Researcher: What surface does the binder cover? The target is an amino acid ABC transporter substrate-binding protein from Rubellimicrobium, possibly a single domain.

Target: MAGQGALAGLLAGLLALPASCDLPRDPHRTRDQTLGETLVVLVVAPELTADEDRTLRRLAERLEAELVLGPGDLHSAIDALRHGEVQAIAGAIPKDTPYLDEVAATNSIGREEFVILLRPGENAMLLAANRAVGDAEEERRQ

Starting binder: MSKYEKMFEERLELAEEIIKDYAAKLTIEELEKKVKEDAQYAKVQYELAEKNGNDEASVANFLYALAIHVKYSEALAKKKAAQ

Computed backbone of the complex, before any changes:
């Protein structure tokens, strides 16, 4: 089609918007940078529940990463997470906790409905973590 | 000393180690924000512990959040006194 009409502009516009070009939606490429490396998690409770621990181990397995847990407090952990210094925050965090608009959160974990917090805007990592939630839930049911 | 008093003292020591270097870097305004946010989170954990019948694990989670709040509050008071 050599025409300069509105039809040609419409077709070019449709071809310019493929969903597969969504790499800018993961501005920090958190999943890719964690693959085969270290999954650093700050724990903001005295210890993890069994469901939380299982979920994090499954996430580390999916990423082929070493799981590293360290103690933390929620607010410094949120700052570290947002700056990419750690990959996740866990530890008895209720799903309805204030501050969730500053971070991403997984689906609910266990009957307590705790969540794991992740760097915002990192869709590939959130998907991997939510799959790990599902894996851990299947393992628990066995 | 009761089990919960000992538990809280242990959480205060842990909280001090966790926050001291980070709190030292914060301005008074930033510390005031952290203190307010930590108080709110301690309340969230307190309410969750009550909902769970104050079982040991839930009380431990609350005491941890409370200890963090106390230590940021102490850091704020210390920084204000040094002005």
């Amino acid at each position: 089609m050599a025409g300069q009409g509105a039809l040609a502009g419409l077709l070019a516009g449709l071809l310019a918007l493929p969903a597969s070009c969504d790499l800018p939606r993961d501005p920090h490429r958190t999943r890719d940078q964690t693959l085969g490396e270290t999954l650093v998690v700050l724990v903001v409770a005295p210890e993890l529940t069994a469901d939380e621990d299982r979920t994090l181990r499954r996430l580390a397995e999916r990423l082929e990463a070493e799981l590293v847990l360290g103690p933390g407090d929620l607010h410094s952990a949120i700052d570290a997470l947002r700056h990419g210094e750690v990959q996740a925050i866990a530890g008895a965090i209720p799903k309805d906790t204030p501050y969730l608009d500053e971070v991403a959160a997984t689906n609910s974990i266990g009957r307590e409905e705790f969540v794991i917090l992740l760097r915002p805007g990192e869709n590939a990592m959130l998907l991997a973590a939510n799959r790990a939630v599902g894996d851990a839930e299947e393992e628990r049911r066995q | 000393m009761s089990k919960y008093e000992k538990m809280f003292e242990e959480r205060l020591e842990l909280a001090e180690e966790i926050i001291k270097d980070y709190a030292a870097k914060l301005t008074i305004e930033e510390l005031e924000k952290k203190v307010k946010e930590d108080a709110q989170y301690a309340k969230v954990q307190y309410e969750l512990a009550e909902k769970n019948g104050n079982d040991e694990a839930s009380v431990a989670n609350f005491l941890y959040a409370l200890a963090i709040h106390v230590k940021y509050s102490e850091a704020l008071a210390k920084k204000k006194a040094a002005q």

Modeller: The three-helix minibinder lies over the target's Val44–Pro46 stretch, its loop and helix from Pro71 to Asp79, and its Ala92–Tyr99 loop. All structures and outcomes here are computed, not measured.

Researcher: The first step is I18T/A60F/Y64F. Ile18 packs on target Pro71 and Gly72, and Ala60 grazes Pro46. Tyr64 covers target Val44–Pro46 and hydrogen-bonds to Gly72's backbone.

Modeller: This is predicted to be strongly deleterious, with no reliable pose. Phenylalanine lacks the hydroxyl for that bond, and threonine offers less nonpolar surface; either could matter.

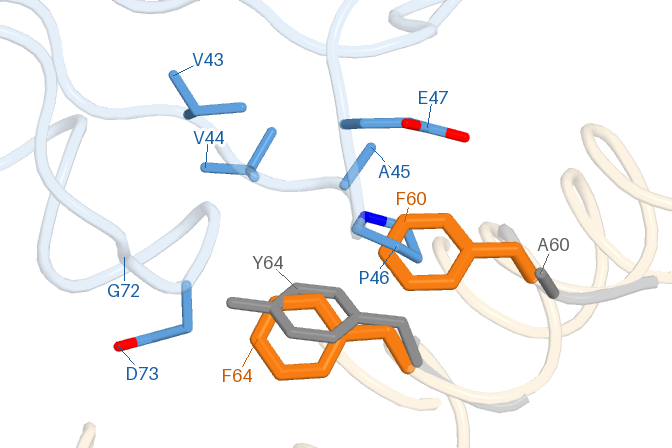
Y64F/A60F overlaid on the earlier pose near target Pro46 and Gly72, with old side chains gray, new ones orange and target residues blue. Only one of the repeated predictions is pictured each time, with dashes for its possible hydrogen bonds; the description keeps to bonds found in a majority of the models.

Researcher: And R11K/E37R/D38N? Arg11 rests on target Pro46. Glu37 and Asp38 hydrogen-bond to target His75, with Glu37 also against Tyr99 and Asp38 near the like-charged Asp73.

Modeller: The predicted effect is severely deleterious. Lys11 keeps Pro46 and Arg37 forms a salt bridge with target Glu102, but the His75 hydrogen bonds disappear and binder Tyr41 leaves Thr97. Those losses may outweigh the better charge match.

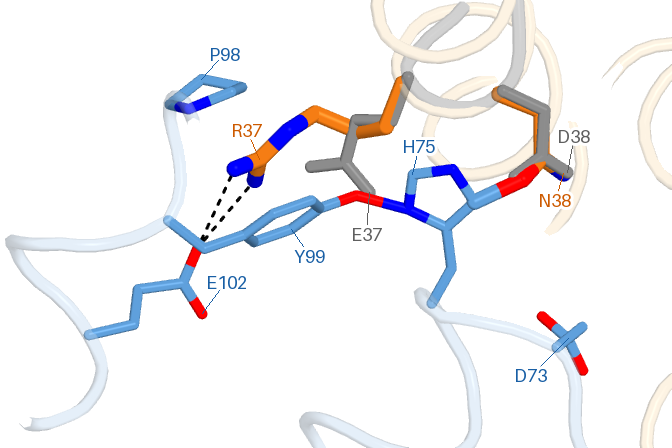
E37R/D38N beside target His75, Tyr99 and Glu102.

Researcher: What about D38Q/N61K/Y72L? Asp38 bonds to target His75, Asn61 touches Ala92, and Tyr72 hydrogen-bonds to Asp73.

Modeller: Together they are predicted to be highly deleterious, leaving the placement uncertain. Leucine cannot supply the bond to Asp73, which is one possible cause.

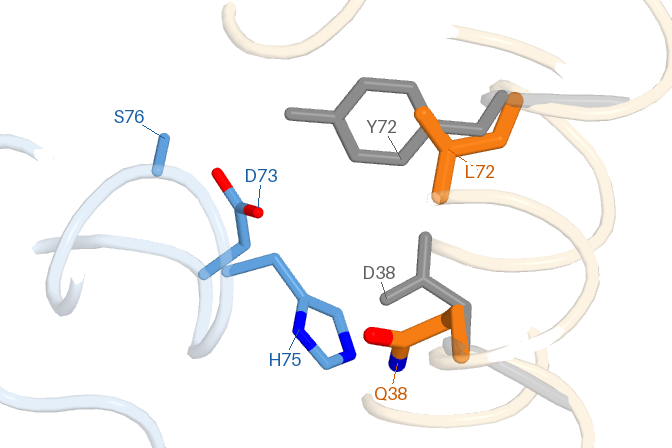
D38Q/Y72L overlaid on the earlier pose near target Asp73 and His75.

Researcher: Take K34N/A60W/Y72N. Lys34 contacts target His75 and pairs with Asp79, Ala60 skims Pro46, and Tyr72 bonds to Asp73.

Modeller: A large deleterious effect is predicted, without a dependable pose. Asparagine may be too short to stand in for Tyr72, and tryptophan may crowd Pro46.

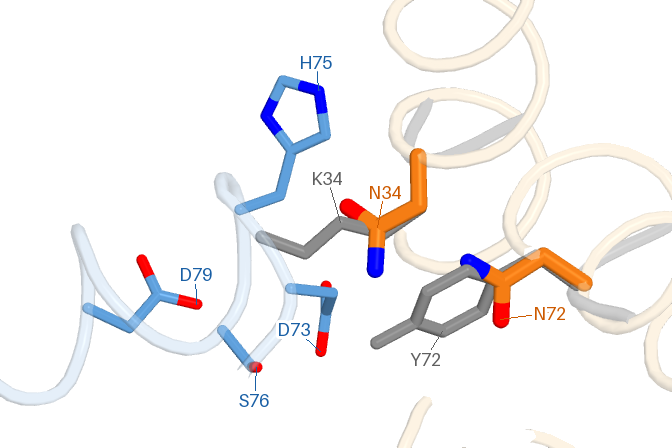
K34N/Y72N overlaid on the earlier pose near target Asp73, His75 and Asp79.

Researcher: How does A60I/N61S/I68N fare? These helix 3 residues border target Pro46, Ala92 and Asp73, respectively.

Modeller: It is predicted to be very deleterious, and no convincing complex emerges. Swapping isoleucine for polar asparagine could weaken packing.

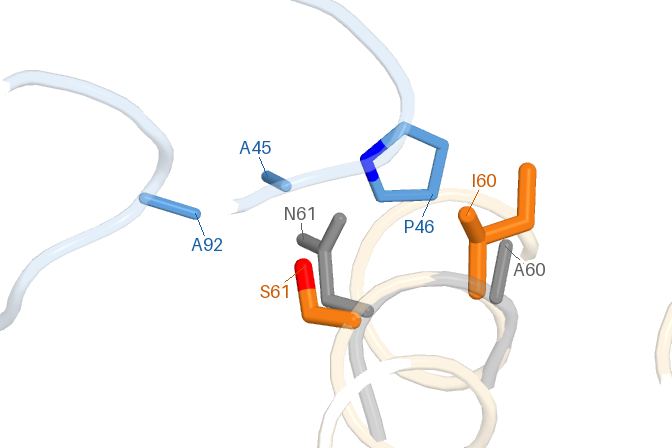
N61S/A60I overlaid on the earlier pose near target Pro46 and Ala92.

Researcher: Consider R11V/D38S/Q40E. Arg11 lies on target Pro46, Asp38 bonds to His75, and Gln40 brushes Pro98 and Tyr99.

Modeller: The prediction is strongly deleterious, with the docking unresolved. Valine and serine may be too short to reach the old partners.

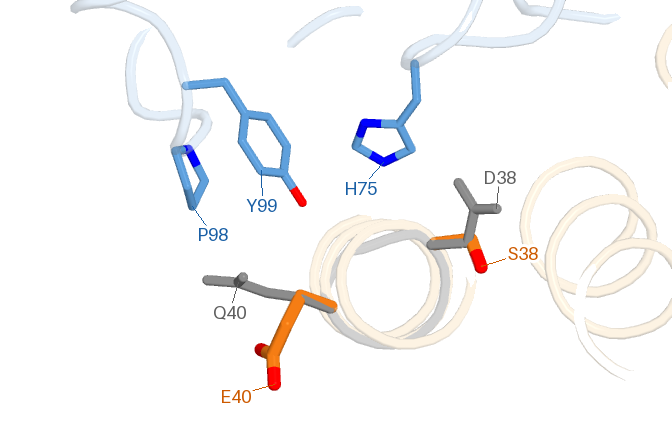
D38S/Q40E overlaid on the earlier pose near target His75, Pro98 and Tyr99.

Researcher: And Y22S/Q40Y/V44A? Tyr22 packs on target Ser76 and hydrogen-bonds to Asp79, Gln40 skirts Pro98 and Tyr99, and binder Val44 meets Pro94.

Modeller: These are predicted to be severely deleterious, yielding no trustworthy pose. Serine and alanine probably leave gaps where larger side chains packed.

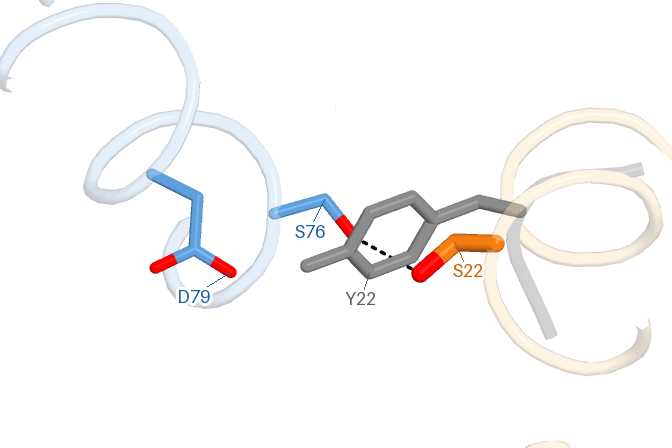
Y22S beside target Ser76 and Asp79.

Researcher: What of D38E/Q45L/E50K, all in helix 2? Asp38 bonds to target His75 and Gln45 to Ala92's backbone, while Glu50 has no steady partner.

Modeller: The set is predicted to be highly deleterious, with no settled placement. Leucine's side chain cannot hydrogen-bond, and glutamate keeps the charge but may misplace it.

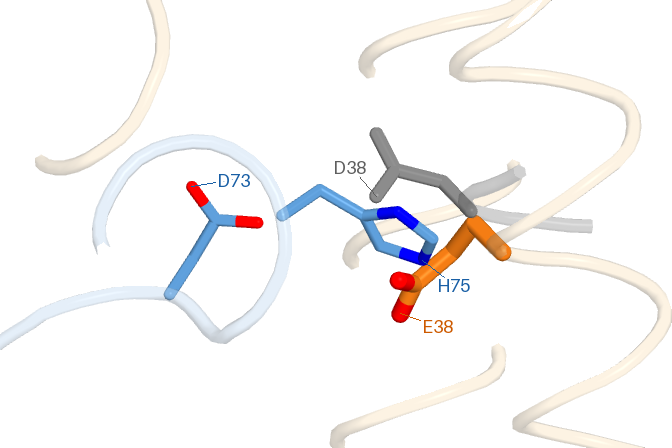
D38E beside target Asp73 and His75.

Researcher: Next is Q45M/A60M/N61M. Gln45 and Asn61 meet target Ala92, and Ala60 sits near Pro46.

Modeller: The methionines are predicted to be very deleterious, and the pose is unreliable. Nonpolar bulk may be a poor substitute for Gln45's hydrogen bond.

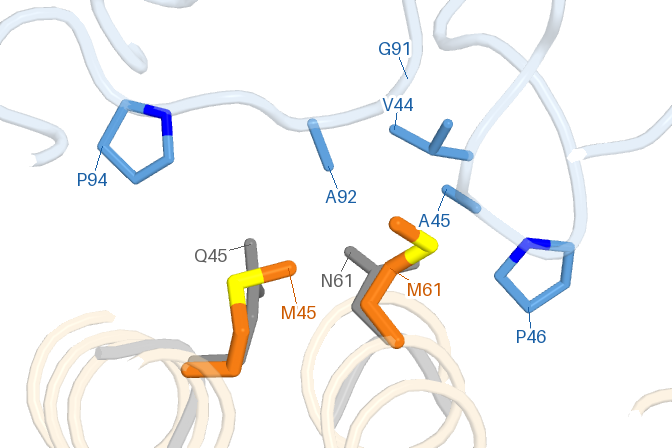
N61M/Q45M overlaid on the earlier pose near target Pro46, Ala92 and Pro94.

Researcher: And Y22M/Q45L/I68F? Tyr22 bonds to target Asp79, Gln45 bonds to Ala92, and Ile68 packs against Asp73.

Modeller: A strongly deleterious result is predicted, without a credible pose. Removing hydrogen-bonding groups from both helix 1 and helix 2 plausibly contributes.

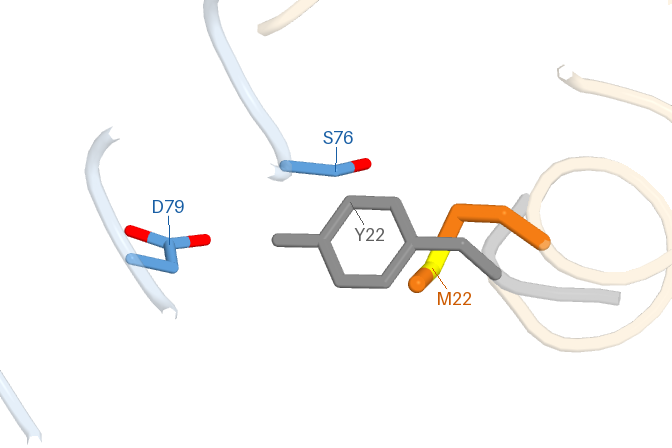
Y22M beside target Ser76 and Asp79.

Researcher: What about K34Y/V44K/D55K? Lys34 engages target His75 and Asp79, binder Val44 touches Pro94, and Asp55, in a loop, has no steady contact.

Modeller: This is predicted to be strongly beneficial and becomes the running best. Lys44 keeps Pro94 and adds a salt bridge to target Asp96, while Lys55 stays free. Tyr34 packs on His75 without the Asp79 bridge, and binder Asp38 loses its His75 packing. The new charge pair and aromatic ring may both help, though neither is isolated.

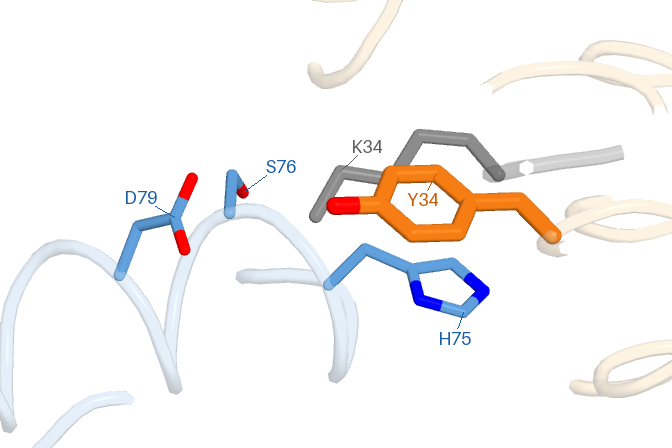
K34Y beside target His75, Ser76 and Asp79.

Researcher: On that design, how is K20S/Q40E/Q45R? Lys20 has no steady partner, Gln40 grazes target Tyr99, and Gln45 bonds to Ala92.

Modeller: It is predicted to be deleterious. The pose changes, with Arg45 bonding to target Leu100's backbone and neither Ser20 nor Glu40 making steady contact. Losing the Ala92 anchor may permit the shift.

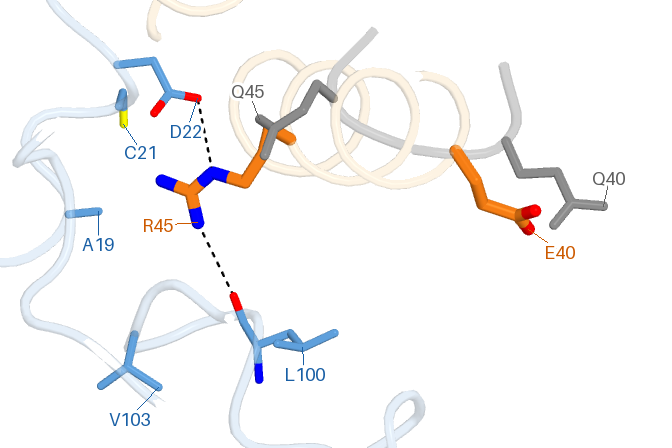
Q45R/Q40E near target Leu100 and Val103, with the old binder overlaid on the new pose.

Researcher: And R11F/K25G/N54G? Arg11 packs on target Pro46; Lys25 and Asn54 make no lasting contact.

Modeller: Predicted to be beneficial, these join the running best. Phe11 packs on Pro46, and binder Leu14 now reaches target Pro71. Aromatic rings suit proline, a likely explanation, although the glycines could contribute without touching the target.

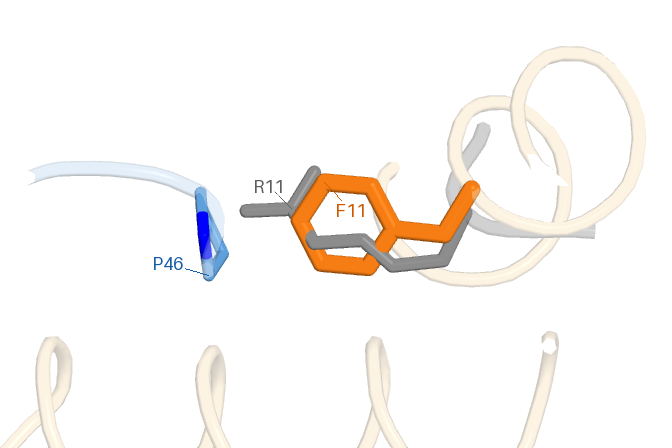
R11F beside target Pro46.

Researcher: Then L14E/Y64F/I68L? Leu14 touches target Pro71, Tyr64 covers Val44–Pro46 and bonds to Gly72, and Ile68 meets Asp73.

Modeller: The predicted outcome is deleterious. Phe64 and Leu68 retain their packing, but the Gly72 bond goes and Glu14 leaves Pro71. Either loss could be responsible.

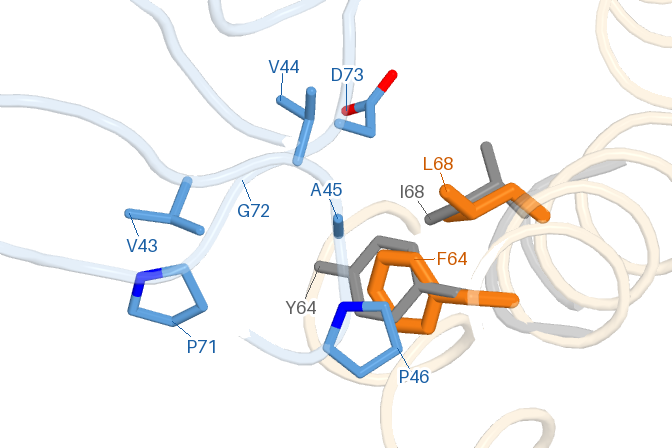
Y64F/I68L beside target Pro46, Gly72 and Asp73.

Researcher: How about L14K/Q40E/N61R? Leu14 lies on target Pro71, Gln40 brushes Pro98, and Asn61 contacts Ala92.

Modeller: This is predicted to be neutral, so the running best stays. Lys14 keeps Pro71, Glu40 has no steady partner, and Arg61 touches Ala92 and target Phe114. The carbon chains of lysine and arginine apparently suffice for packing here.

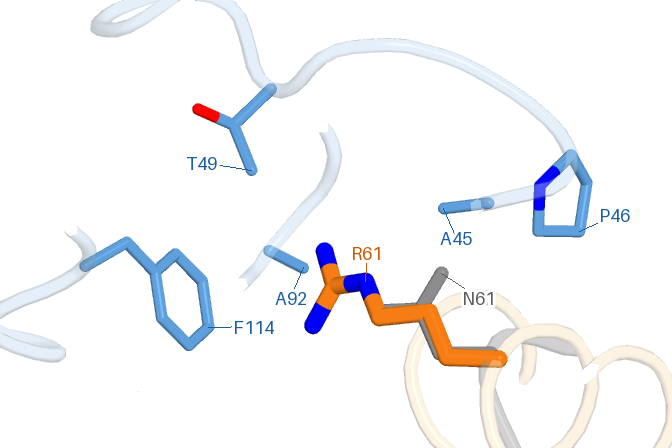
N61R beside target Ala92 and Phe114.

Researcher: And E37P/Y41F/Y72F? Glu37 packs on target His75 and Tyr99, and Tyr41 on Leu74, Pro94 and Thr97. Tyr72 bonds to Asp73 and touches His75.

Modeller: They are predicted to be severely deleterious. Pro37 and Phe72 lose His75, Phe41 loses Thr97, and the Asp73 bond vanishes. Binder Leu14 and Lys44 slip off their target prolines, despite new packing by Asp38 and Lys44 elsewhere. Proline may distort helix 2, compounding the missing hydroxyls.

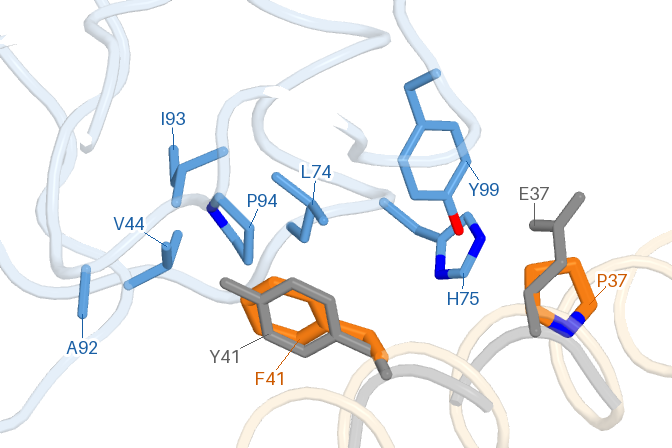
Y41F/E37P beside target Leu74, His75, Pro94 and Tyr99.

Researcher: What does Y41F/Y64E/Y72E do? Tyr41 rests on target Leu74, Pro94 and Thr97, Tyr64 spans Val44–Pro46 and Gly72, and Tyr72 meets Asp73 and His75.

Modeller: A large deleterious change is predicted, with no firm pose. Glutamate is probably ill-suited to the nonpolar patch under position 64, and at 72 it could repel Asp73.

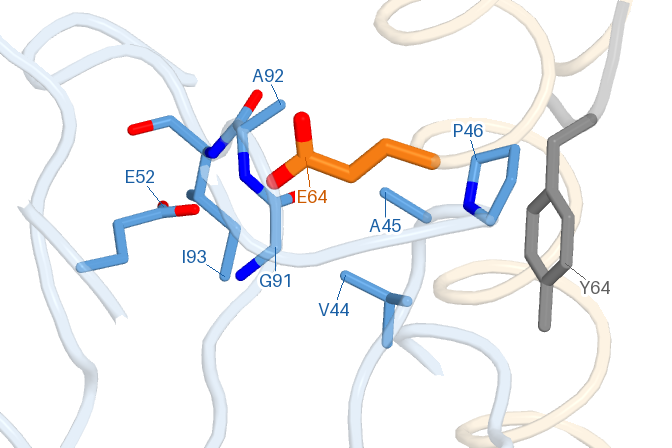
Y64E overlaid on the earlier pose near target Val44, Ala45 and Pro46.

Researcher: And Y34K/Q45A/A60G? Tyr34 packs on target His75 with a backbone hydrogen bond, Gln45 bonds to Ala92, and Ala60 skims Pro46.

Modeller: This is predicted to be highly deleterious. Lys34 and Gly60 keep those contacts and binder Asp38 packs on His75, but Ala45 loses Ala92. Binder Glu37, Tyr41 and Leu48 release target Tyr99, Thr97 and Pro94, respectively, suggesting that helix 2 loosens.

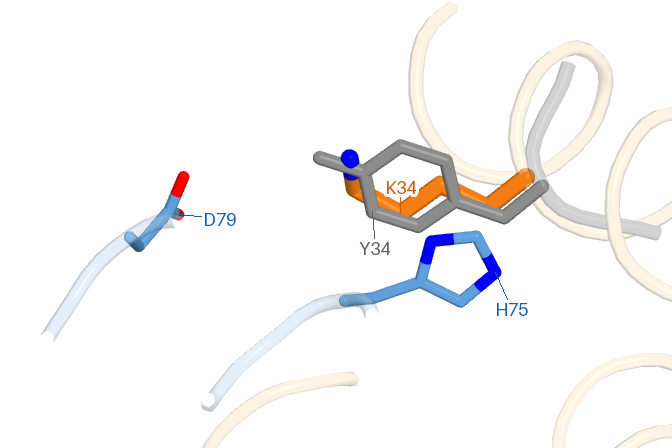
Y34K beside target His75 and Asp79.

Researcher: Which design is best overall?

Modeller: The one carrying K34Y/V44K/D55K and R11F/K25G/N54G, which is predicted to be far better than the start, with a confidently modelled interface.

Final binder: MSKYEKMFEEFLELAEEIIKDYAAGLTIEELEKYVKEDAQYAKKQYELAEKNGGKEASVANFLYALAIHVKYSEALAKKKAAQ

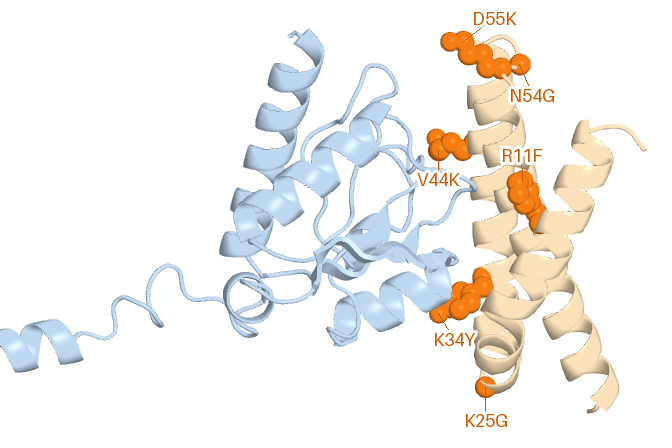
The final complex, with the target pale blue, the binder pale orange and side chains differing from the start as orange spheres.

Researcher: What does this target want from a binder?

Modeller: Replacements came in groups, so individual preferences are inferred. The predictions favor aromatic packing: binder Phe11 on target Pro46, Tyr34 on His75, and Tyr41 against Leu74, Pro94 and Thr97. Binder Ile18 and Ile68 add aliphatic packing along the target's Pro71–Asp73 loop.

They also favor well-placed polar groups. Binder Tyr22, Tyr64 and Tyr72 hydrogen-bond to target Asp79, Gly72 and Asp73, respectively. Binder Asp38 bonds to target His75, Gln45 bonds to the Ala92 backbone, and the positive Lys44 pairs with Asp96.

Binder positions 14, 40 and 61 appear to allow some variation. The predictions argue against removing the tyrosine hydroxyls, replacing Asp38 or Gln45, enlarging Ala60, introducing acids at 64 or 72, or putting proline inside helix 2.